# Mutations in a minibinder against ribosomal protein uL29

The target was large ribosomal subunit protein uL29 from Candidatus Roizmanbacteria.

Target sequence: MRKIINEIKKKSITELENETVNLRNELAKLKLESAVNQVKDTNIIMKKRKELAVVLTILGQKKEIEKINNLNETS

Starting binder sequence: SPEAKALIIKAIRLVKNKEYNKVWGVLVKASRVVKPSDYALMAKAMETYAKISTVLAMLEDPEEEEKAELQAELSALSKEFIALMNELKNN

The predicted pose of the binder on its target:
């Protein structure tokens, strides 16, 4: 988990927004495949959900910090 | 600002009590009401808490060898965060 989080925190807001789209699409595909085949590893769905949650947290934090930094730059 | 001071005090209490799920929302509210002279310090405190959030995420499913290092990092970041927030409280 540590290596994945270290990569996520280095990404820009735009890169993280793209990552959320990619992770949501991947989760939708995995859920559909799990429902049809019932052979899929449910651990990978849980891991992807955790990864998405971390991406969303870091993205939200970067956006809020950018807002206050922008206020400081213009004041 | 009495409103900003109340939110800052609340954030300090939440971190000391390890109520991490509530801290970020309080910081966002504080960032909207601090005076402009405090924007830089507020941003630094929020950046420090963002680092705490990544360490907490790492601690949810750590490798056994990493756990002590991550807990030490959490302690150091928590002390830094509280110091920054105390500075904000006293402004």
């Amino acid at each position: 988990m540590r290596k994945i989080i270290n990569e996520i925190k280095k990404k820009s807001i735009t890169e993280l927004e793209n990552e959320t789209v990619n992770l949501r699409n991947e989760l939708a595909k995995l859920k559909l495949e799990s429902a049809v085949n019932q052979v899929k590893d449910t651990n990978i769905i849980m891991k992807k959900r955790k990864e998405l949650a971390v991406v969303l947290t870091i993205l939200g934090q970067k956006k809020e910090i950018e807002k206050i930094n922008n206020l400081n730059e213009t004041s | 600002s009495p409103e900003a001071k109340a939110l800052i005090i609340k954030a300090i209490r939440l971190v000391k009590n390890k109520e991490y799920n509530k801290v970020w929302g309080v910081l966002v509210k504080a960032s909207r009401v601090v005076k402009p002279s405090d924007y830089a310090l507020m941003a630094k405190a929020m950046e420090t808490y963002a680092k705490i959030s990544t360490v907490l995420a790492m601690l949810e499913d750590p490798e056994e060898e990493e756990k002590a290092e991550l807990q030490a990092e959490l302690s150091a970041l928590s002390k830094e965060f509280i110091a920054l927030m105390n500075e904000l409280k006293n402004n």

All structures and effects on binding were computational predictions, not measurements.

## Trial 1: Y39->G

Y39, in binder helix 3, lay against target I68, L71 and N72. Mutation to glycine gave a large predicted loss, and the starting design remained the parent sequence. G39 kept only a backbone hydrogen bond to target N72, while binder S31 and M46 replaced M42 against target I68. These shifts apparently could not compensate for the missing ring, and glycine may also have weakened the helix.

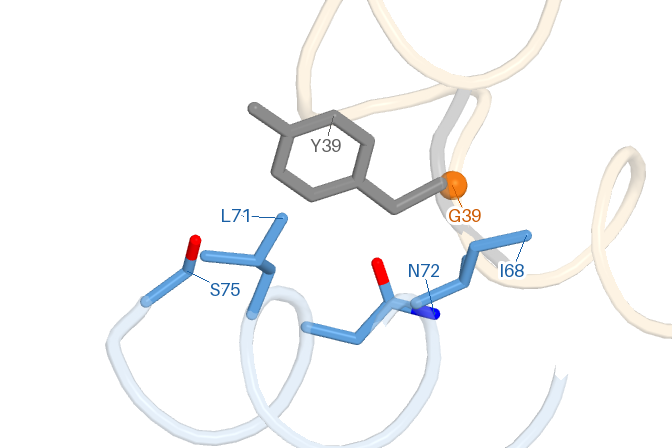
Y39->G near target I68, L71, N72 and S75, with the old side chain in gray, the new one in orange and target residues in blue. The close-ups each come from a single predicted structure, whose polar contacts are dashed; the description keeps to bonds found in a majority of the models.

## Trial 2: Y39->R

Arginine replaced the same tyrosine beside target I68, L71 and N72. The variant ranked worse than the parent sequence and was dropped. R39 reached I68 and L71 but not N72. A flexible, charged side chain probably covered this largely nonpolar patch less well than the ring.

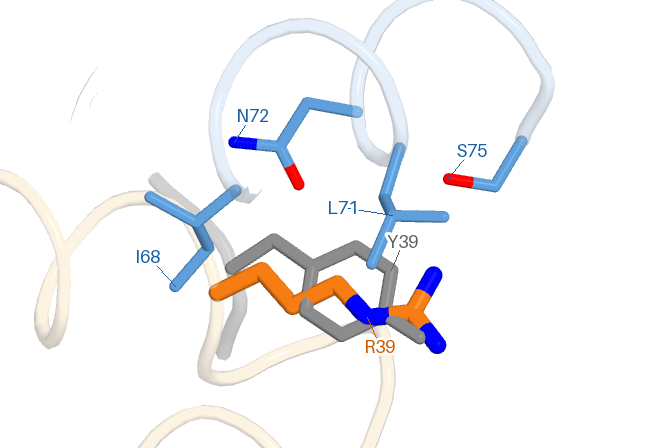
Y39->R beside target I68, L71, N72 and S75.

## Trial 3: A57->F

A57, in binder helix 3, only grazed target M1, I5 and V54. Phenylalanine produced a predicted gain, and this variant became the parent sequence. The ring rested on target V54 and T57, and binder E60 gained packing and a salt bridge with target K50. The larger side chain likely buried surface that alanine had left open.

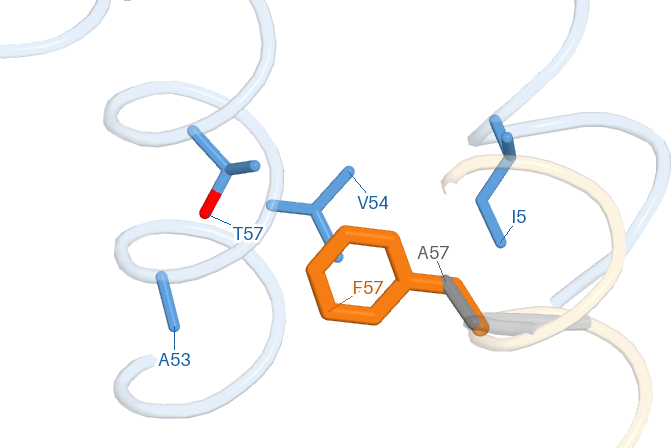
A57->F with target I5, A53, V54 and T57.

## Trial 4: Y39->E

Binder Y39, which contacted target I68, L71 and N72, was changed to glutamate. The mutation was computed to be unfavorable and was not kept. E39 touched only I68, suggesting that a shorter, charged side chain was a poor partner for these aliphatic residues.

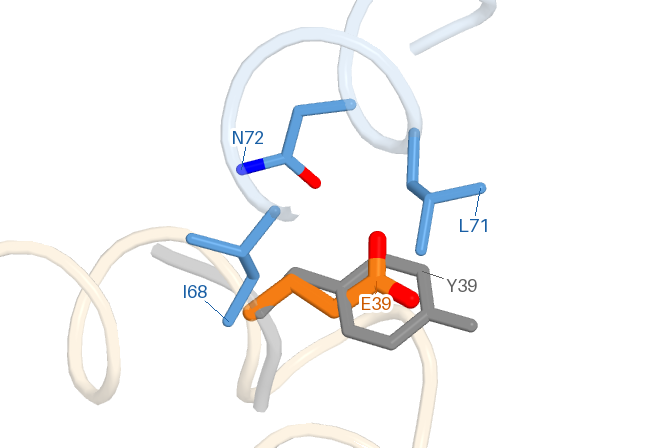
Y39->E with target I68, L71 and N72.

## Trial 5: E66->Q

E66, in binder helix 4, made marginal contact with target R2. Glutamine left the ranking about the same and was not adopted. Q66 hydrogen-bonded to R2, and binder E64 formed a salt bridge with that arginine. Binder F57 and D61 also gained contact with target K50 and M1, respectively. The contacts did not explain why no benefit followed.

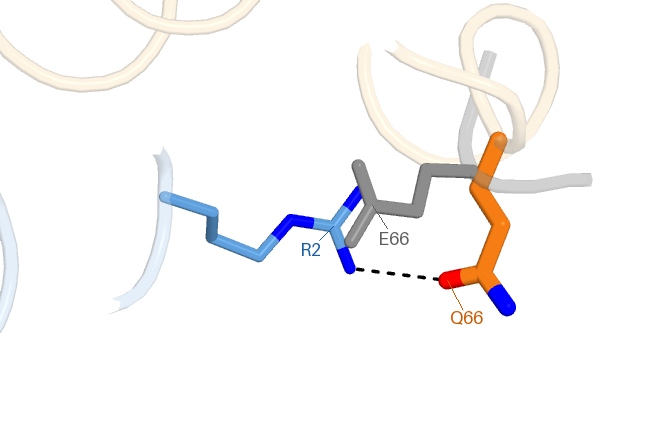
E66->Q beside target R2.

## Trial 6: Y39->M

Methionine took the place of binder Y39 against target I68, L71 and N72. This variant was predicted to bind more weakly, so tyrosine stayed. M39 reached the same residues, so the contacts alone did not account for the loss. The breadth and rigidity of the ring may have mattered beyond simple hydrophobicity.

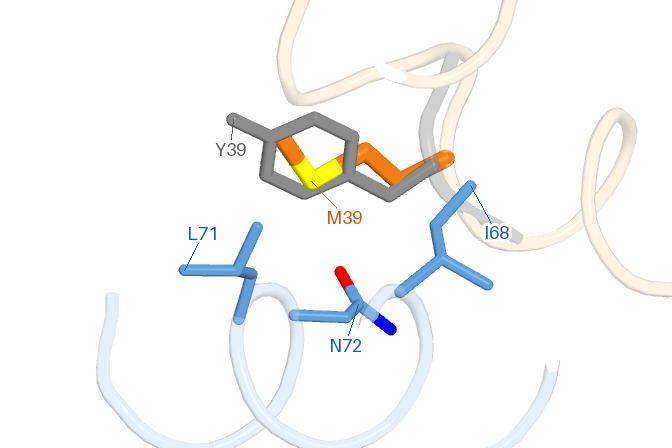
Y39->M near target I68, L71 and N72.

## Trial 7: E47->K

E47, in binder helix 3, leaned on target I65. Reversing its charge was computed to be about neutral, and the parent sequence was retained. K47 also lay against I65, a contact that probably relied on the methylene groups common to both side chains.

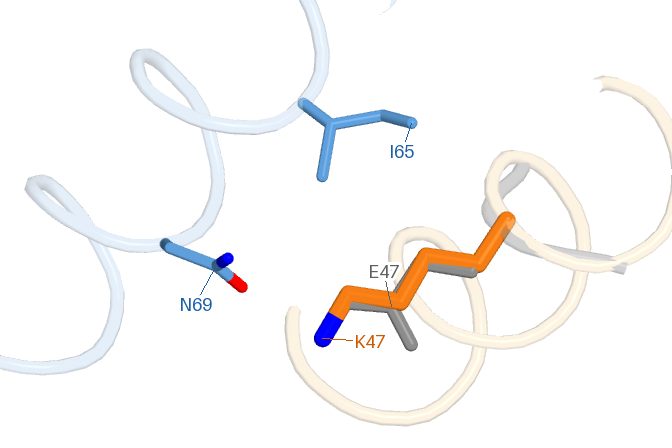
E47->K with target I65 and N69.

## Trial 8: F57->E

Binder F57, which covered target V54 and T57, was mutated to glutamate. The change was predicted to destabilize the complex and was discarded. E57 kept V54 and formed a salt bridge with target K50 but lost T57, while binder E60 no longer packed against K50. The new ion pair seemingly did not repay the loss of aromatic packing.

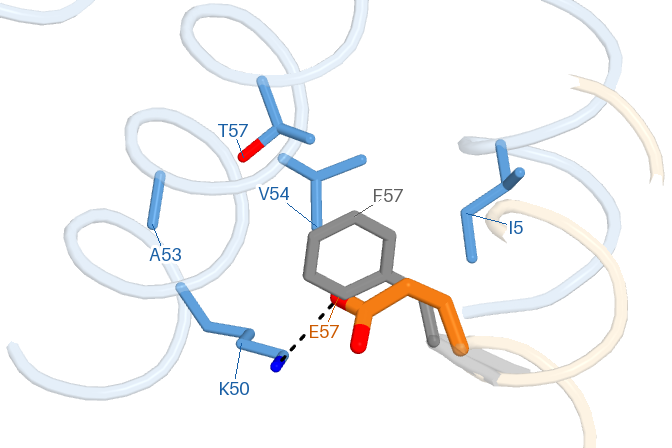
F57->E among target I5, K50, A53, V54 and T57.

## Trial 9: R32->H

R32, in binder helix 2, formed a salt bridge with target E64 but also sat near the positive charge of target K67. The histidine variant ranked level with the parent sequence and was not carried forward. H32 only brushed E64. Removing an attraction and a repulsion together may have had little net effect.

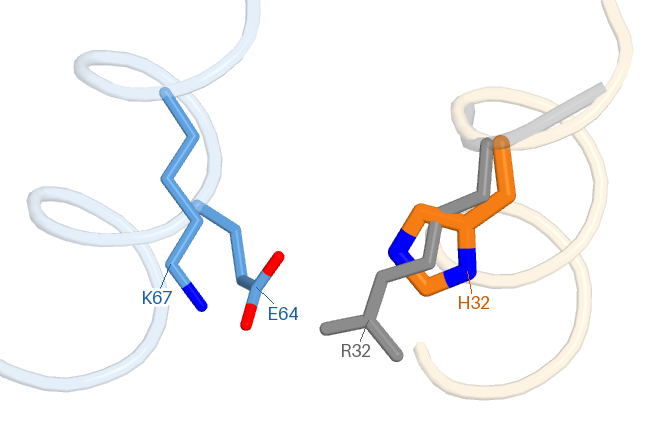
R32->H near target E64 and K67.

## Trial 10: D61->E

D61, in a binder loop, scarcely reached target K50. Lengthening it to glutamate made no appreciable predicted difference, and aspartate stayed. E61 remained just as peripheral, although binder T54 gained contact with target K9. Keeping the same charge at the edge of the interface presumably altered little.

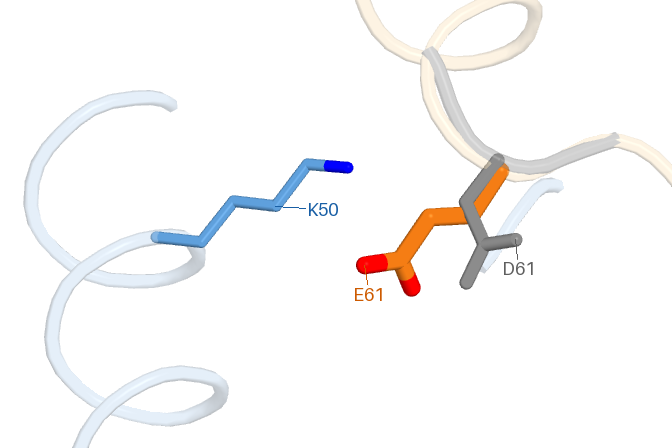
D61->E beside target K50.

## Trial 11: E66->D

Binder E66, in light contact with target R2, was shortened to aspartate. Predicted binding was essentially unchanged, and the parent sequence stood. D66 packed against R2 and formed a salt bridge with it. The cost of removing water from the charged groups may have offset their attraction.

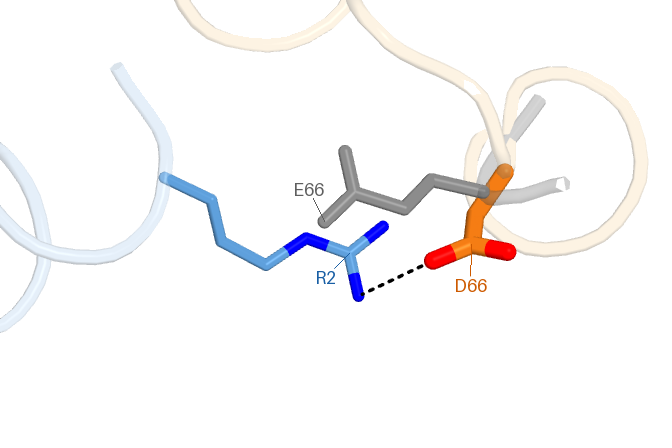
E66->D next to target R2.

## Trial 12: M58->L

M58, in binder helix 3, rested against target R2 and I5. Leucine brought a predicted loss and was rejected. L58 kept both partners and added target M1, but binder T54 lost contact with target I58, and the salt bridge to R2 passed from binder E69 to E66. The branched side chain may have fitted less easily than flexible methionine, disturbing its neighbors.

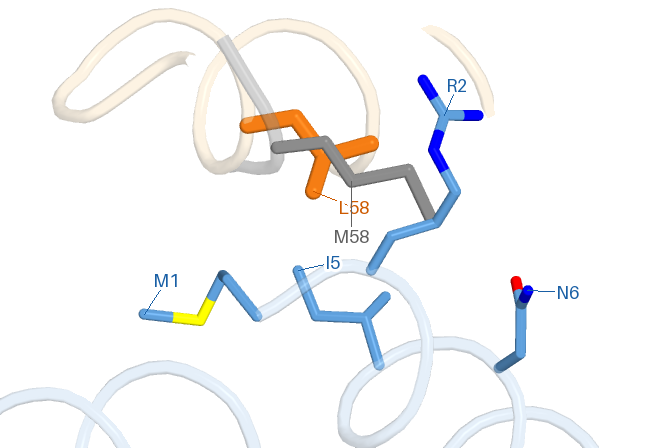
M58->L with target M1, R2, I5 and N6.

## Trial 13: Y39->N

Asparagine was substituted for binder Y39, the partner of target I68, L71 and N72. The result ranked worse, leaving the parent sequence in place. N39 retained only I68, although the backbone of binder A40 gained a hydrogen bond to N72. The small amide was probably too short and polar to cover the patch.

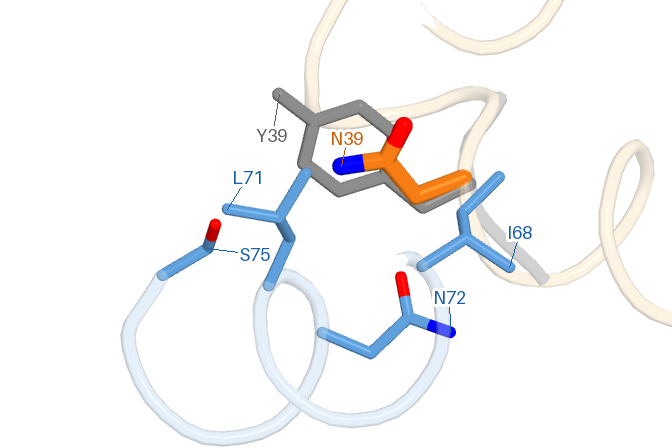
Y39->N near target I68, L71, N72 and S75.

## Trial 14: L56->Q

L56, in binder helix 3, had no consistent contact with the target. Glutamine gave neither a predicted gain nor a loss and was not kept. Q56 likewise stayed off the target, which probably explained the tolerance, though neighboring F57 picked up a contact with target I5.

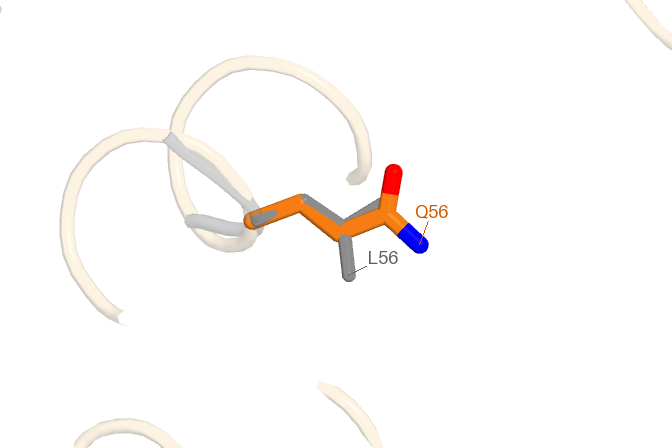
L56->Q, with no target residue near enough to be shown.

## Trial 15: F57->L

Leucine replaced binder F57 over target V54 and T57. Weaker binding was predicted, and phenylalanine was retained. L57 touched V54 but no longer T57. Nonpolar character alone thus appeared insufficient to match the longer, flatter ring.

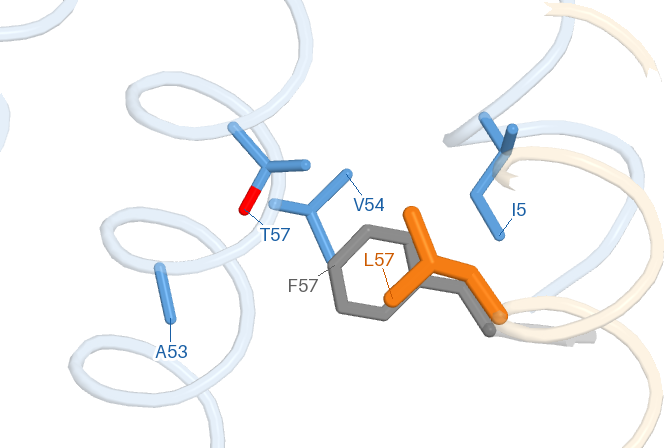
F57->L beside target I5, A53, V54 and T57.

## Trial 16: S53->Y

S53, in binder helix 3, hydrogen-bonded to target Q61. The tyrosine variant ranked far worse and was set aside. Y53 lay against target T57, and the bond to Q61 was gone. Besides removing that polar contact, the bulky ring probably fitted poorly where the helices approached closely.

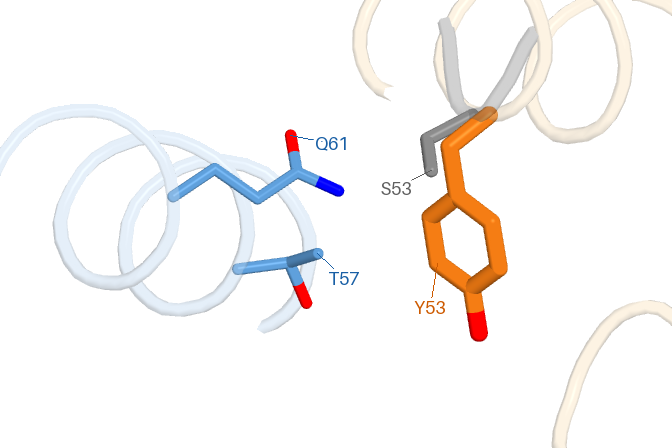
S53->Y with target T57 and Q61.

## Trial 17: K10->E

K10, in binder helix 1, did not steadily engage the target. With glutamate there, the ranking hardly moved, and the parent sequence was unchanged. E10 also found no lasting partner, so its charge was likely too remote to matter.

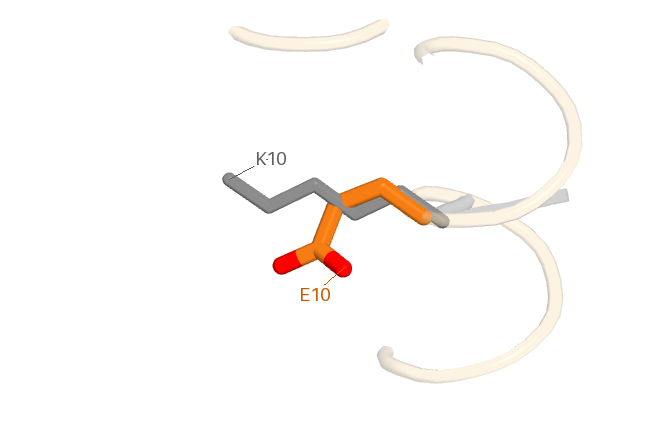
K10->E, with no target residue within drawing distance.

## Trial 18: S53->N

Binder S53, the hydrogen-bond partner of target Q61, was changed to asparagine. This was computed to be unfavorable, and serine stayed. N53 only skimmed target T57 and Q61. Although an amide can form hydrogen bonds, its size and geometry apparently did not reproduce the one made by the serine hydroxyl.

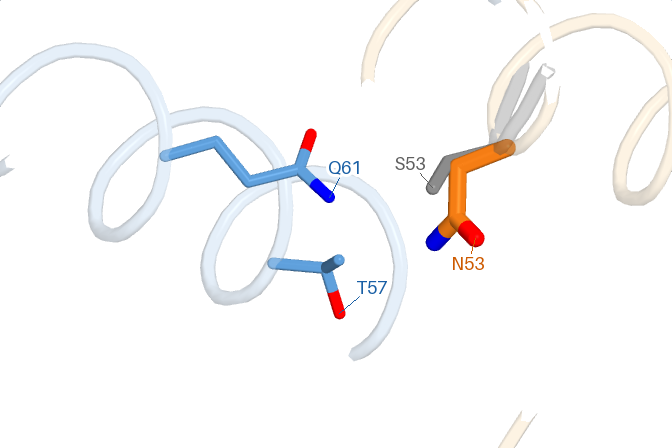
S53->N near target T57 and Q61.

## Trial 19: A50->L

A50, in binder helix 3, made only glancing contact with target Q61 and I65. The leucine variant was predicted to bind more tightly and became the parent sequence. L50 nestled against target I58, Q61 and K62. Binder T54 also gained contact with target K9, and F57 made a backbone hydrogen bond to target K50. Leucine likely filled space between the isoleucine and the aliphatic stems of the glutamine and lysine.

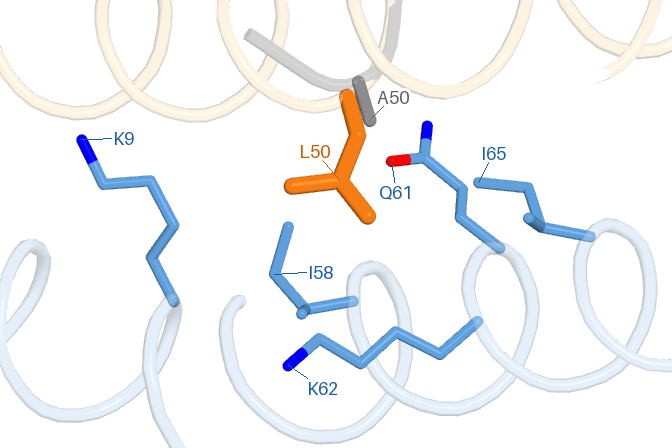
A50->L among target K9, I58, Q61, K62 and I65.

## Final design: A50->L/A57->F

The best design carried A50->L/A57->F. It ranked far better than the starting binder, and its interface was predicted with confidence.

Final binder sequence: SPEAKALIIKAIRLVKNKEYNKVWGVLVKASRVVKPSDYALMAKAMETYLKISTVLFMLEDPEEEEKAELQAELSALSKEFIALMNELKNN

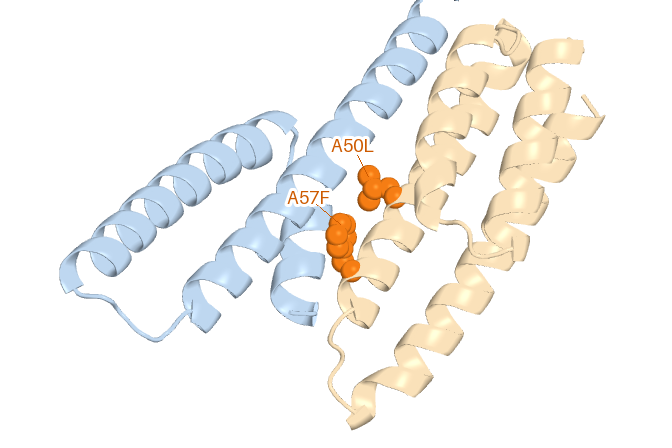
The final complex, with the target in pale blue, the binder in pale orange and the side chains of A50->L/A57->F as orange spheres.

## What the predictions favored

The predictions favored broad, well-fitted nonpolar packing from binder helix 3 along the target helix that runs through K50 to N72. Both gains came from enlarging an alanine that scarcely reached the target. Binder position 50 preferred leucine, against target I58, Q61 and K62. Position 57 preferred phenylalanine, over target V54 and T57, to alanine, leucine or glutamate.

Other binder positions were best left as they began. Tyrosine at 39, against target I68, L71 and N72, outranked every replacement tried, although none of those was aromatic. Position 53 favored a small hydroxyl able to bond to target Q61, and position 58 favored methionine over leucine beside target R2 and I5. Binder W24, V28, M42, M46, T54, E60, E69 and L70 also contacted the target in the final model, but their preferences were not tested.

The predictions argued most strongly against removing the side chain at binder position 39 or placing a bulky ring at 53. They also gave no support for trading aromatic packing for charge. Mutations of binder K10, R32, E47, L56, D61 and E66 were about neutral, even when they added a hydrogen bond or salt bridge.